# Tuning an antibody Fv against a Chryseobacterium CdiI immunity protein

The target, a CdiI immunity protein domain-containing protein from Chryseobacterium: MSFEKDFPRLVQFFGAYFPDADFEDLTDEEIVSEYVSKHKKYDNYQKIIQLIKDIEKLINNIDYYWEEVGDEANRYFENSQDALKWLNMIKKELEK

The starting Fv: VH: QVQLVQSGAEVKKPGASVKVSCKGSGYTFKDYFVHWVRQAPGQRLEWIGEIYPERLLIKYNQKFKGRVTLTVDISASTAYMELSSLRSEDTAVYYCARLPLEELTLQLDIWGQGTLVTVSS VL: DVVMTQSPLSLPVTPGEPASISCRSSQSLVDEYGNTELNWYLQKPGQSPQLLIYGASNRFSGVPDRFSGSGSGTDFTLKISRVEAEDVGVYYCMQNVNGVVTFGQGTKVEIK

The two are predicted to dock like this:
């Protein structure tokens, strides 16, 4: 099972919004808030809901995927609990 | 089998309201957006709005400016579209369609059979 | 709103011959990931619409391979390599790039 095959929308989202650390001065919360604002401008809740559902599925399987999450989002996680905390923050910002 | 079954045809007078039902079966109803689309005789398809039952997220086409109300009854696996202050130009076939969340792009994959609403004096 | 313009609006065809339908959008349908939010639907006489093509070029499950979609940005084409009698109806392009759904005028394909 590969992360890209199982979570293709998350791969796209992470690649576009969490590139190399040199890209933007925004916090991760601000990055997600900007994504939400962009899609809410057109009331495009479908894209936001798709990501939330993908994250919920990923969280239920985080012990298998946490390293790939770090690789795709250009983030260092010490363990699966660290990645889980980060993903819960992302989900919380998407739900605002 | 996955299907959407709509209520029967309606004949209404101008100024009245109509409520069309759309019952889903063969799938987990709350996990799919339901879209509403209408087609006046000889005209293009026109989007009315969408509802996501699980979170009660609703979006309307601005053209309908407070005349349309979308609701759901999850326990009955049924979506409803109510259109008020009916005019003769609201005569159309009204469709519901579902939107799966599994795909990379947006697809209305299953449609109801349509409900003819006729508005005449 | 994104305006969708189809041509031709009426397309009489001879069975076994190809058909081509154009759809143009008033703005790009390509999202930030490079996905194209353009679908094609067929509405056969007396029926509800059915999905044929999604993402500009992908055939929906069960759609015959004589149907193909192409295009990018603002210009899209649906082709039927050999029209069959069951292909008659009105073909619509649809977009949802920003969450507001709009359809083209429709192209009526009929046997001449």
């Amino acid at each position: 099972m590969s992360f890209e095959k199982d979570f293709p929308r998350l791969v796209q989202f992470f690649g576009a919004y969490f590139p190399d650390a040199d890209f933007e001065d925004l916090t991760d919360e601000e990055i997600v808030s900007e994504y939400v604002s962009k899609h809410k401008k057109y009331d495009n809740y479908q894209k936001i809901i798709q990501l939330i559902k993908d994250i919920e599925k990923l969280i239920n399987n985080i012990d298998y995927y946490w390293e790939e999450v770090g690789d795709e989002a250009n983030r260092y996680f010490e363990n699966s609990q660290d990645a889980l905390k980060w993903l819960n923050m992302i989900k919380k910002e998407l739900e605002k | 089998q996955v299907q959407l079954v709509q209520s029967g045809a309606e004949v209404k007078k101008p100024g009245a309201s109509v409520k069309v039902s759309c019952k889903g079966s063969g799938y987990t109803f709350k996990d799919y957006f339901v879209h509403w689309v209408r087609q006046a005789p000889g005209q293009r398809l026109e989007w009315i709005g969408e509802i996501y039952p699980e979170r009660l997220l609703i979006k309307y086409n601005q053209k309908f400016k407070g005349r349309v109300t979308l609701t759901v009854d999850i326990s009955a696996s049924t979506a409803y579209m109510e259109l008020s202050s009916l005019r003769s130009e609201d005569t159309a076939v009204y469709y519901c369609a579902r939107l799966p969340l599994e795909e990379l792009t947006l697809q209305l994959d299953i449609w109801g059979q349509g409900t003819l609403v006729t508005v005449s004096s | 709103d994104v305006v969708m313009t189809q041509s031709p609006l009426s397309l009489p065809v001879t069975p076994g011959e190809p058909a081509s339908i154009s759809c143009r959008s008033s703005q790009s349908l390509v999202d930030e990931y490079g996905n194209t939010e353009l679908n094609w639907y067929l509405q056969k006489p007396g029926q509800s619409p059915q999905l044929l093509i999604y993402g500009a070029s992908n055939r929906f499950s069960g759609v015959p391979d004589r149907f193909s979609g192409s295009g990018s940005g603002t210009d899209f084409t649906l082709k039927i390599s050999r029209v069959e009698a069951e292909d008659v109806g009105v073909y619509y392009c649809m977009q949802n790039v920003n969450g507001v759904v709009t359809f083209g005028q429709g192209t009526k394909v009929e046997i001449k």

The site was mostly helical. The heavy chain covered the target's Y45, Q46 and I49, with CDR-H3 reaching across to P8 and R9, while CDR-L1 lay against Q12, F13, A16 and Y17 and paired acidic side chains with K38 and K47. Antibody residues carry the prefix H: or L:, target residues have none, and numbering is sequential along each chain.

All structures and effects on binding described here were estimated by computation, and none was tested experimentally. Each trial was made on the current lead, initially the starting Fv.

## The heavy chain around Q46 and I49

Trial 1 combined H:L57M and H:K59Y. The leucine had rested on Y45 and I49, and the lysine had hydrogen-bonded to the backbone of Y42 and D43. Predicted affinity was lower, and the model could not place the Fv reliably. Tyrosine may have been a poor substitute for a flexible amine beside backbone carbonyls, but the methionine could also have been responsible.

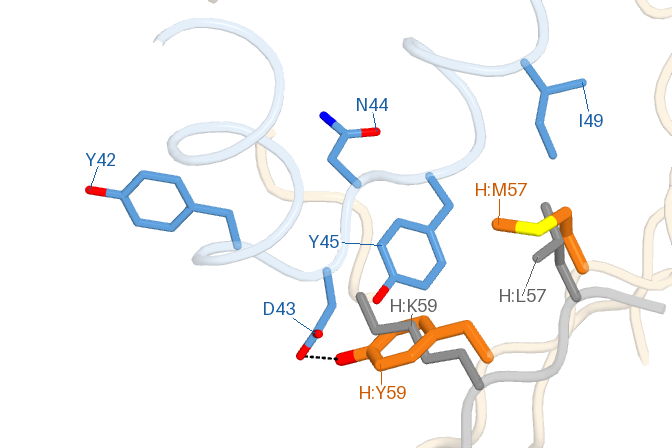
H:K59Y and H:L57M near Y42, D43, N44, Y45 and I49, with old side chains in gray, new ones in orange and target residues in blue. These views use one predicted model apiece and draw its polar contacts as dashes; only those that persist from model to model count as bonds in the text.

Trial 2 made H:Y52L, replacing a ring that lay against I49. The mutation was predicted to be deleterious. No dependable binding geometry emerged, but the result suggested that hydrophobicity alone was insufficient here and that the ring's shape or reach mattered.

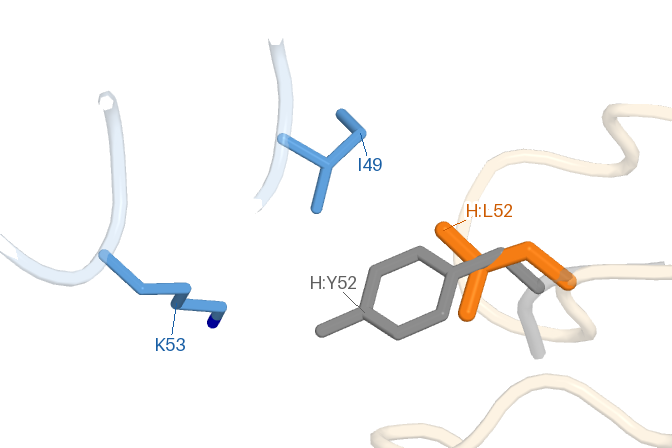
H:Y52L beside I49 and K53.

Trial 3 paired H:Y52V, at the same I49 contact, with L:Y33V, where the tyrosine had covered Q12, F13 and A16. This variant came out far behind in the prediction, with its placement uncertain. Shrinking both aromatics probably removed packing on both sides of the site.

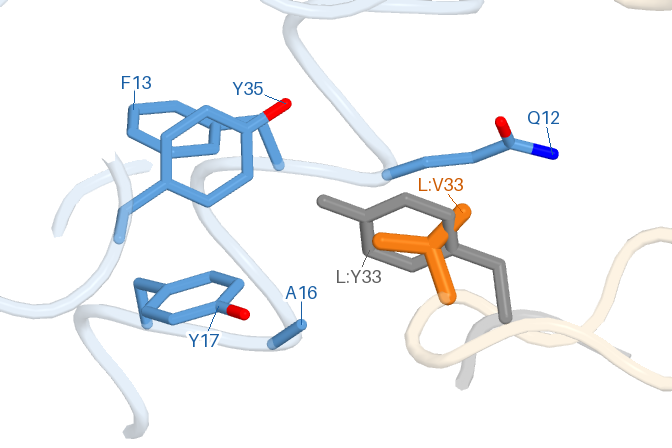
L:Y33V facing Q12, F13, A16, Y17 and Y35.

Trial 4 introduced H:L99F and L:D31A. The leucine had packed against Q46, while the aspartate only grazed K47. The modelled interface deteriorated, leaving no trustworthy contacts to inspect. Crowding near Q46 and loss of negative charge near K47 were both plausible causes. The starting Fv remained the current lead.

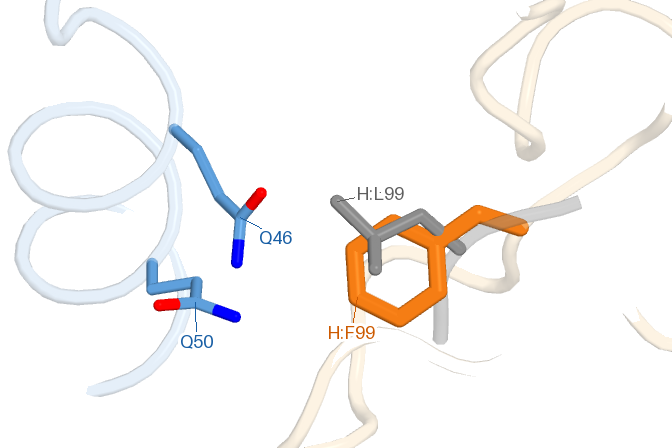
H:L99F next to Q46 and Q50.

## CDR-L1 and the tip of CDR-H3

Trial 5 combined H:E102Q, at a residue in marginal contact with R9, and L:Y33F, at the ring over Q12, F13 and A16. Predicted affinity was higher, and both mutations entered the current lead. H:Q102 still only brushed R9, whereas L:F33 now packed against R9, Q12, F13, Y17 and Y35. Its neighbour L:E32 gave up Y17 and K38 and hydrogen-bonded to Y35. Removing the hydroxyl may have let the ring settle among the target's aromatics, although neither mutation was tested alone.

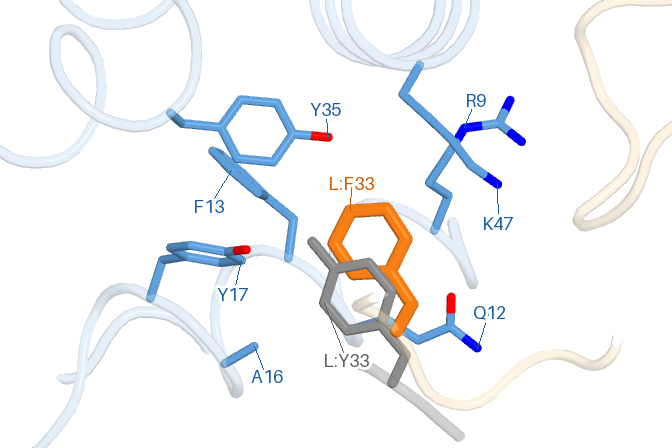
L:Y33F among R9, Q12, F13, A16, Y17 and Y35.

Trial 6 tested H:L104V, shortening a side chain that sat on P8 and R9. It was predicted to be roughly neutral and was not kept. Valine held both contacts and added a backbone hydrogen bond to K47, so leucine's extra length appeared dispensable.

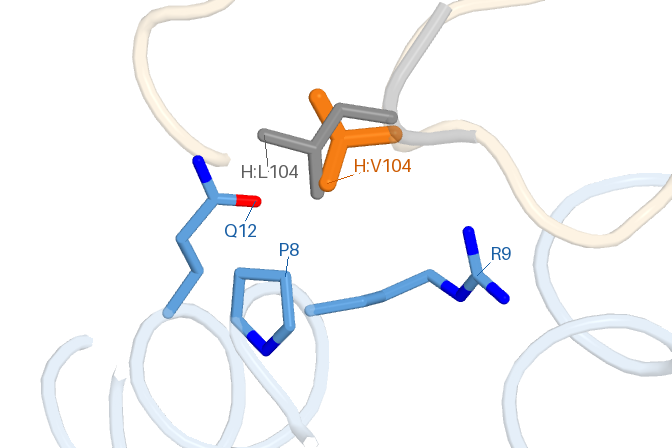
H:L104V beside P8, R9 and Q12.

Trial 7 brought together H:K59R, H:L104Y and L:E32Q. H:K59 had engaged D43 and the Y42 backbone, H:L104 had touched P8 and R9, and L:E32 had hydrogen-bonded to Y35 and H39. Predicted affinity was much lower, and the complex could not be modelled with confidence. Since H:104 accepted other side chains, suspicion fell more on the bulkier arginine or the lost acidic charge, without clearing the tyrosine.

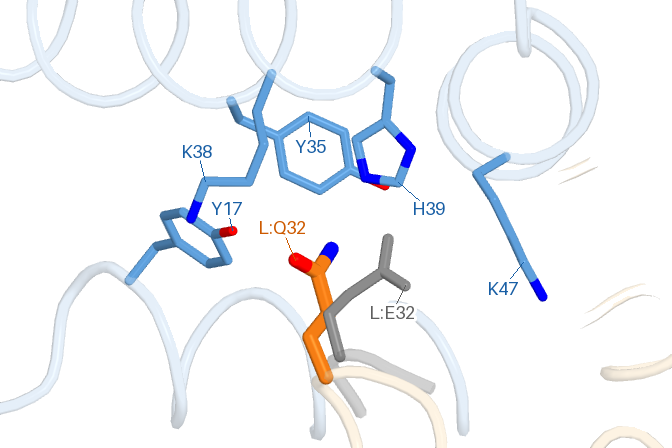
L:E32Q with Y17, Y35, K38, H39 and K47.

Trial 8 made L:D31L, at an aspartate that formed a salt bridge with K47 in the current lead. The mutation was predicted to be strongly deleterious, and no convincing docked arrangement remained. Leucine is similar in shape to aspartate but cannot pair with lysine, which pointed to a need for charge or polarity here.

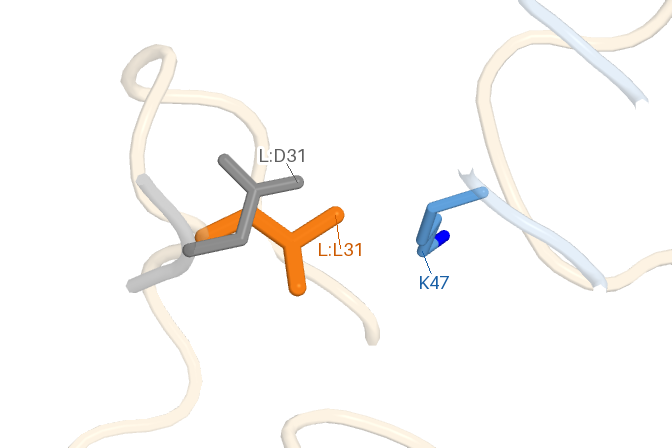
L:D31L opposite K47.

Trial 9 returned to the leucine on P8 and R9 with H:L104W. It came out about level in the prediction, so the current lead stood. Tryptophan reached R9, K47, Q50 and L51, hydrogen-bonded to Q12 and made a backbone hydrogen bond to Q46. That broader footprint brought no clear predicted gain, perhaps because accommodating the large ring cost as much as it returned.

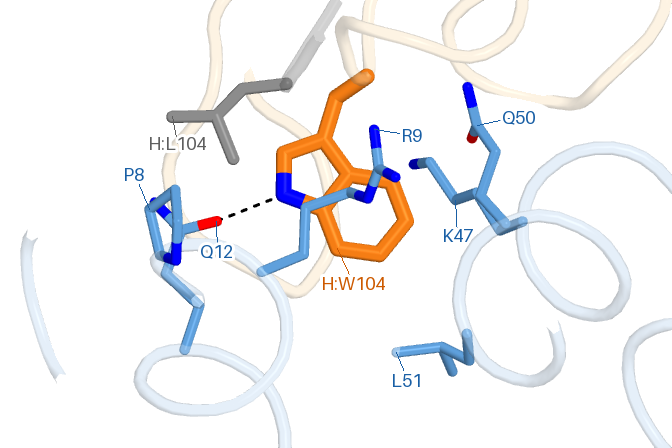
H:L104W with P8, R9, Q12, K47, Q50 and L51.

Trial 10 combined H:P100N, H:L104V and L:A56G. The proline had skimmed Q50, the leucine lay on P8 and R9, and the alanine had no persistent target contact. The modelled interface improved, and all three were carried forward. H:V104 touched P8 and made a backbone hydrogen bond to K47, while neither H:N100 nor L:G56 steadily engaged the target. Elsewhere, H:F33 gained Y45, H:Q102 gained a backbone hydrogen bond to R9, and L:E32 switched from Y35 back to Y17. Because H:L104V alone had been neutral, the gain probably involved one or both of the other mutations, perhaps through freer loop backbones.

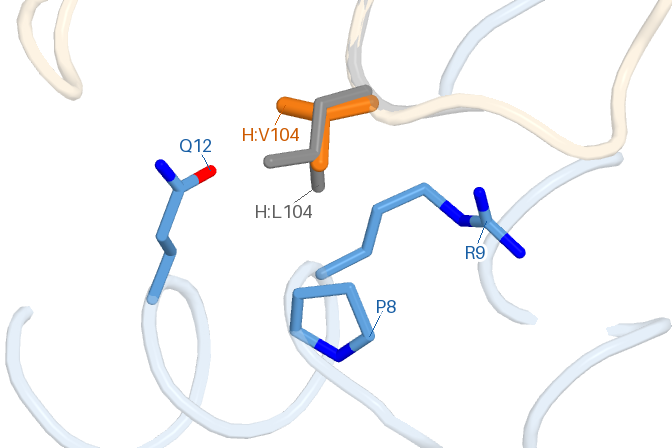
H:L104V near P8, R9 and Q12.

## The aromatic contacts and CDR-L3

Trial 11 introduced H:F33L, L:E37D and L:N98P. The phenylalanine had spanned Y45, Q46 and I49, the glutamate had paired with K47, and the asparagine had lightly touched N44. The modelled interface deteriorated sharply. H:L33 retained only Q46, and H:V104 and H:L106 lost their contacts with K47, although L:D37 kept its salt bridge and L:P98 met Y42. Loss of the broad ring was a likely contributor, though its effect was not isolated.

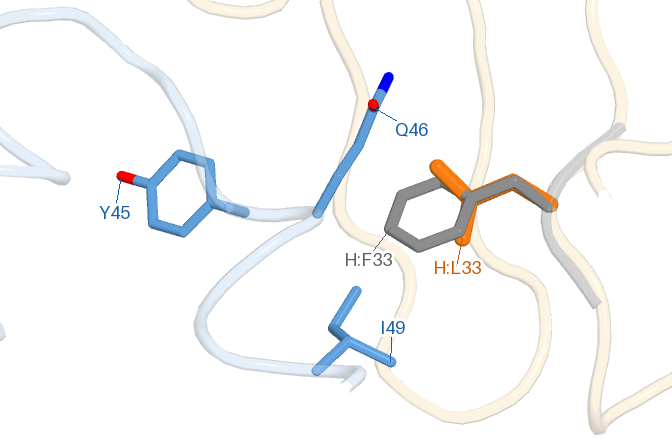
H:F33L facing Y45, Q46 and I49.

Trial 12 paired H:L101R with L:F33I. The leucine had packed against Q50, with backbone hydrogen bonds to R9 and Q50, and the phenylalanine had covered Q12, F13, A16 and Y17. The pair came out behind in the prediction. H:R101 reached Q50 and K53 but brought its positive charge close to R9, while L:I33 lost F13 and Y17. Repulsion, reduced aromatic packing or both could have explained the result.

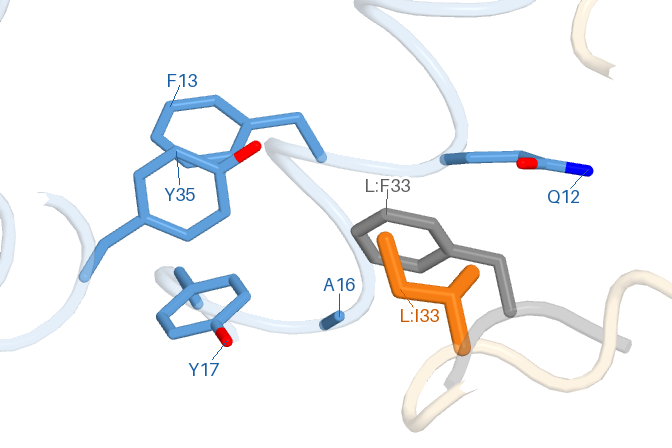
L:F33I beside Q12, F13, A16, Y17 and Y35.

Trial 13 combined H:F33L with H:T105Y and L:N98E. H:F33 lay across Y45, Q46 and I49, whereas the threonine and asparagine made only glancing contact with K47 and N44, respectively. Predicted affinity was far lower. H:L33 and L:E98 scarcely reached the target, H:Y105 found no stable partner, and H:K59 lost its bond to the Y42 backbone. A second large predicted loss involving H:F33L strengthened the case for the ring, though again other mutations came with it.

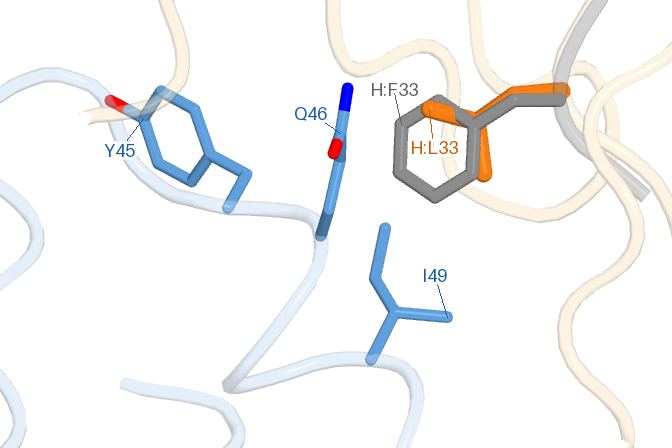
H:F33L with Y45, Q46 and I49.

Trial 14 tested H:R55Y, at an arginine that touched I52 and formed salt bridges with E56 and E95. Predicted affinity was essentially unchanged, and arginine stayed. Tyrosine packed against I49 and hydrogen-bonded to E95. Those contacts may have compensated, particularly as salt bridges exposed to water often contribute little net energy.

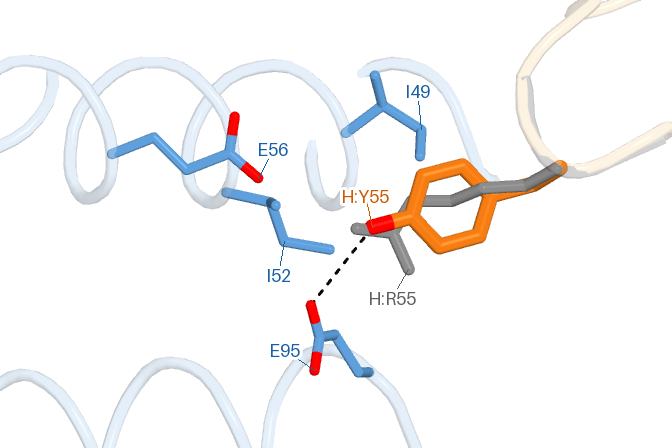
H:R55Y among I49, I52, E56 and E95.

Trial 15 made H:L57F and L:N96D. The leucine had rested on Y45 and I49, and the asparagine had hydrogen-bonded to Q46. Together they were predicted to be strongly deleterious. H:F57 kept the same partners, but H:F33 lost Y45 and L:D96 hardly contacted Q46. The larger ring may have displaced its neighbour, or aspartate may have put an unpaired charge where an amide donor was needed.

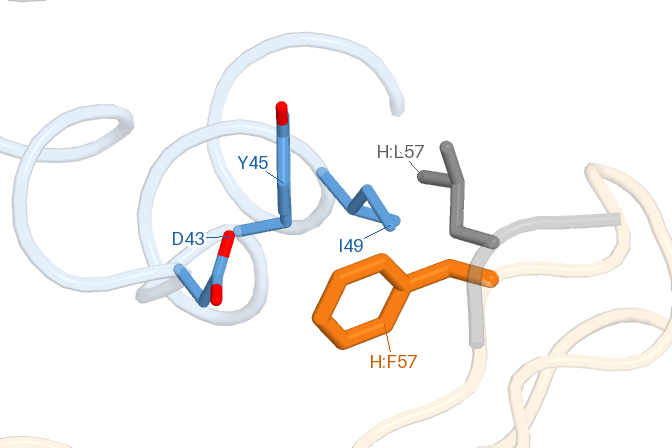
H:L57F near D43, Y45 and I49.

## The loops facing R9 and Q12

Trial 16 introduced H:L101G, at the residue that packed against Q50 and made backbone hydrogen bonds to R9 and Q50. It came out ahead in the prediction and became the current lead. Glycine only grazed R9, and the backbone bonds from H:Q102 to R9 and H:E103 to Q50 disappeared, while L:N98 gained one to N44. These contacts did not readily explain the gain; relief of strain in CDR-H3 was one possibility.

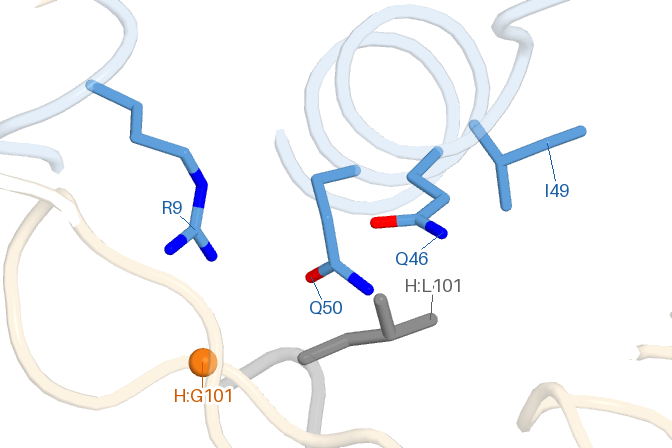
H:L101G with R9, Q46, I49 and Q50.

Trial 17 made L:N35T, replacing an asparagine hydrogen-bonded to Q12. The mutation was predicted to be about neutral and was not adopted. Threonine preserved that bond, L:F33 picked up Y35, and H:K59 traded the D43 backbone for N44. Either small polar side chain apparently satisfied Q12.

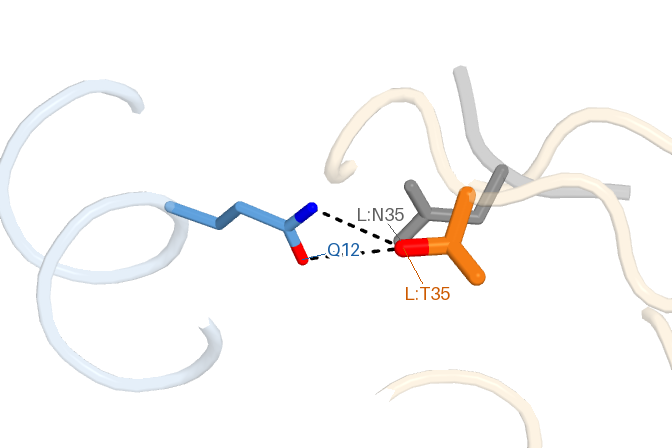
L:N35T beside Q12.

## The whole interface

The best design was the lead from trial 16, carrying H:P100N, H:L101G, H:E102Q, H:L104V, L:Y33F and L:A56G. It came out far ahead of the starting Fv in the prediction, with a confidently modelled interface.

Its sequence: VH: QVQLVQSGAEVKKPGASVKVSCKGSGYTFKDYFVHWVRQAPGQRLEWIGEIYPERLLIKYNQKFKGRVTLTVDISASTAYMELSSLRSEDTAVYYCARLNGQEVTLQLDIWGQGTLVTVSS VL: DVVMTQSPLSLPVTPGEPASISCRSSQSLVDEFGNTELNWYLQKPGQSPQLLIYGGSNRFSGVPDRFSGSGSGTDFTLKISRVEAEDVGVYYCMQNVNGVVTFGQGTKVEIK

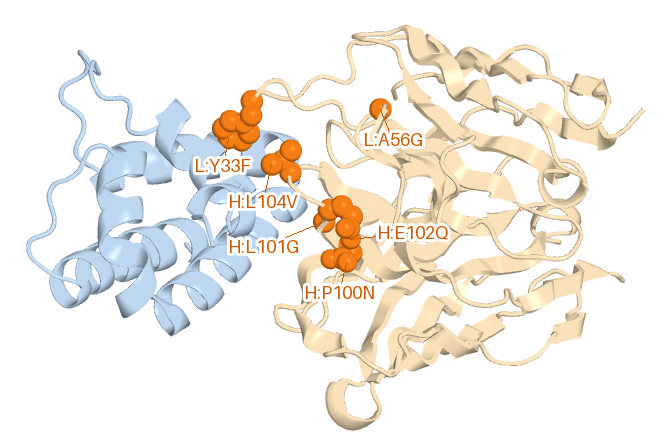
The final complex, with the target in pale blue, the binder in pale orange and side chains that differ from the start as orange spheres.

The predictions favored a binder that covered two hydrophobic patches. Around Y45 and I49, that meant aromatics at H:33 and H:52, with leucine retained at H:57. Over F13, A16 and Y17, it meant an aromatic at L:33, phenylalanine in the best design. Every variant that replaced one of these rings with an aliphatic side chain fell behind, although only H:Y52 was tested in isolation.

Between the patches, the favored designs matched polar groups. K47 paired with acids at L:31 and L:37, with the clearest evidence for L:D31. Q46 hydrogen-bonded to H:E50 and L:N96 and packed against H:L99 and H:L106, while H:K59 held the Y42 and D43 backbone. In CDR-H3, the predictions preferred glycine at H:101 and, less certainly, removal of the proline at H:100. There was latitude for leucine, valine or tryptophan at H:104, arginine or tyrosine at H:55, and asparagine or threonine at L:35.

The predictions argued most clearly against shrinking the aromatic contacts or putting a hydrophobic residue in place of L:D31. More tentatively, they disfavored extra bulk at H:57 or H:99, replacement of H:K59, a positive charge beside R9, and an acid at L:96.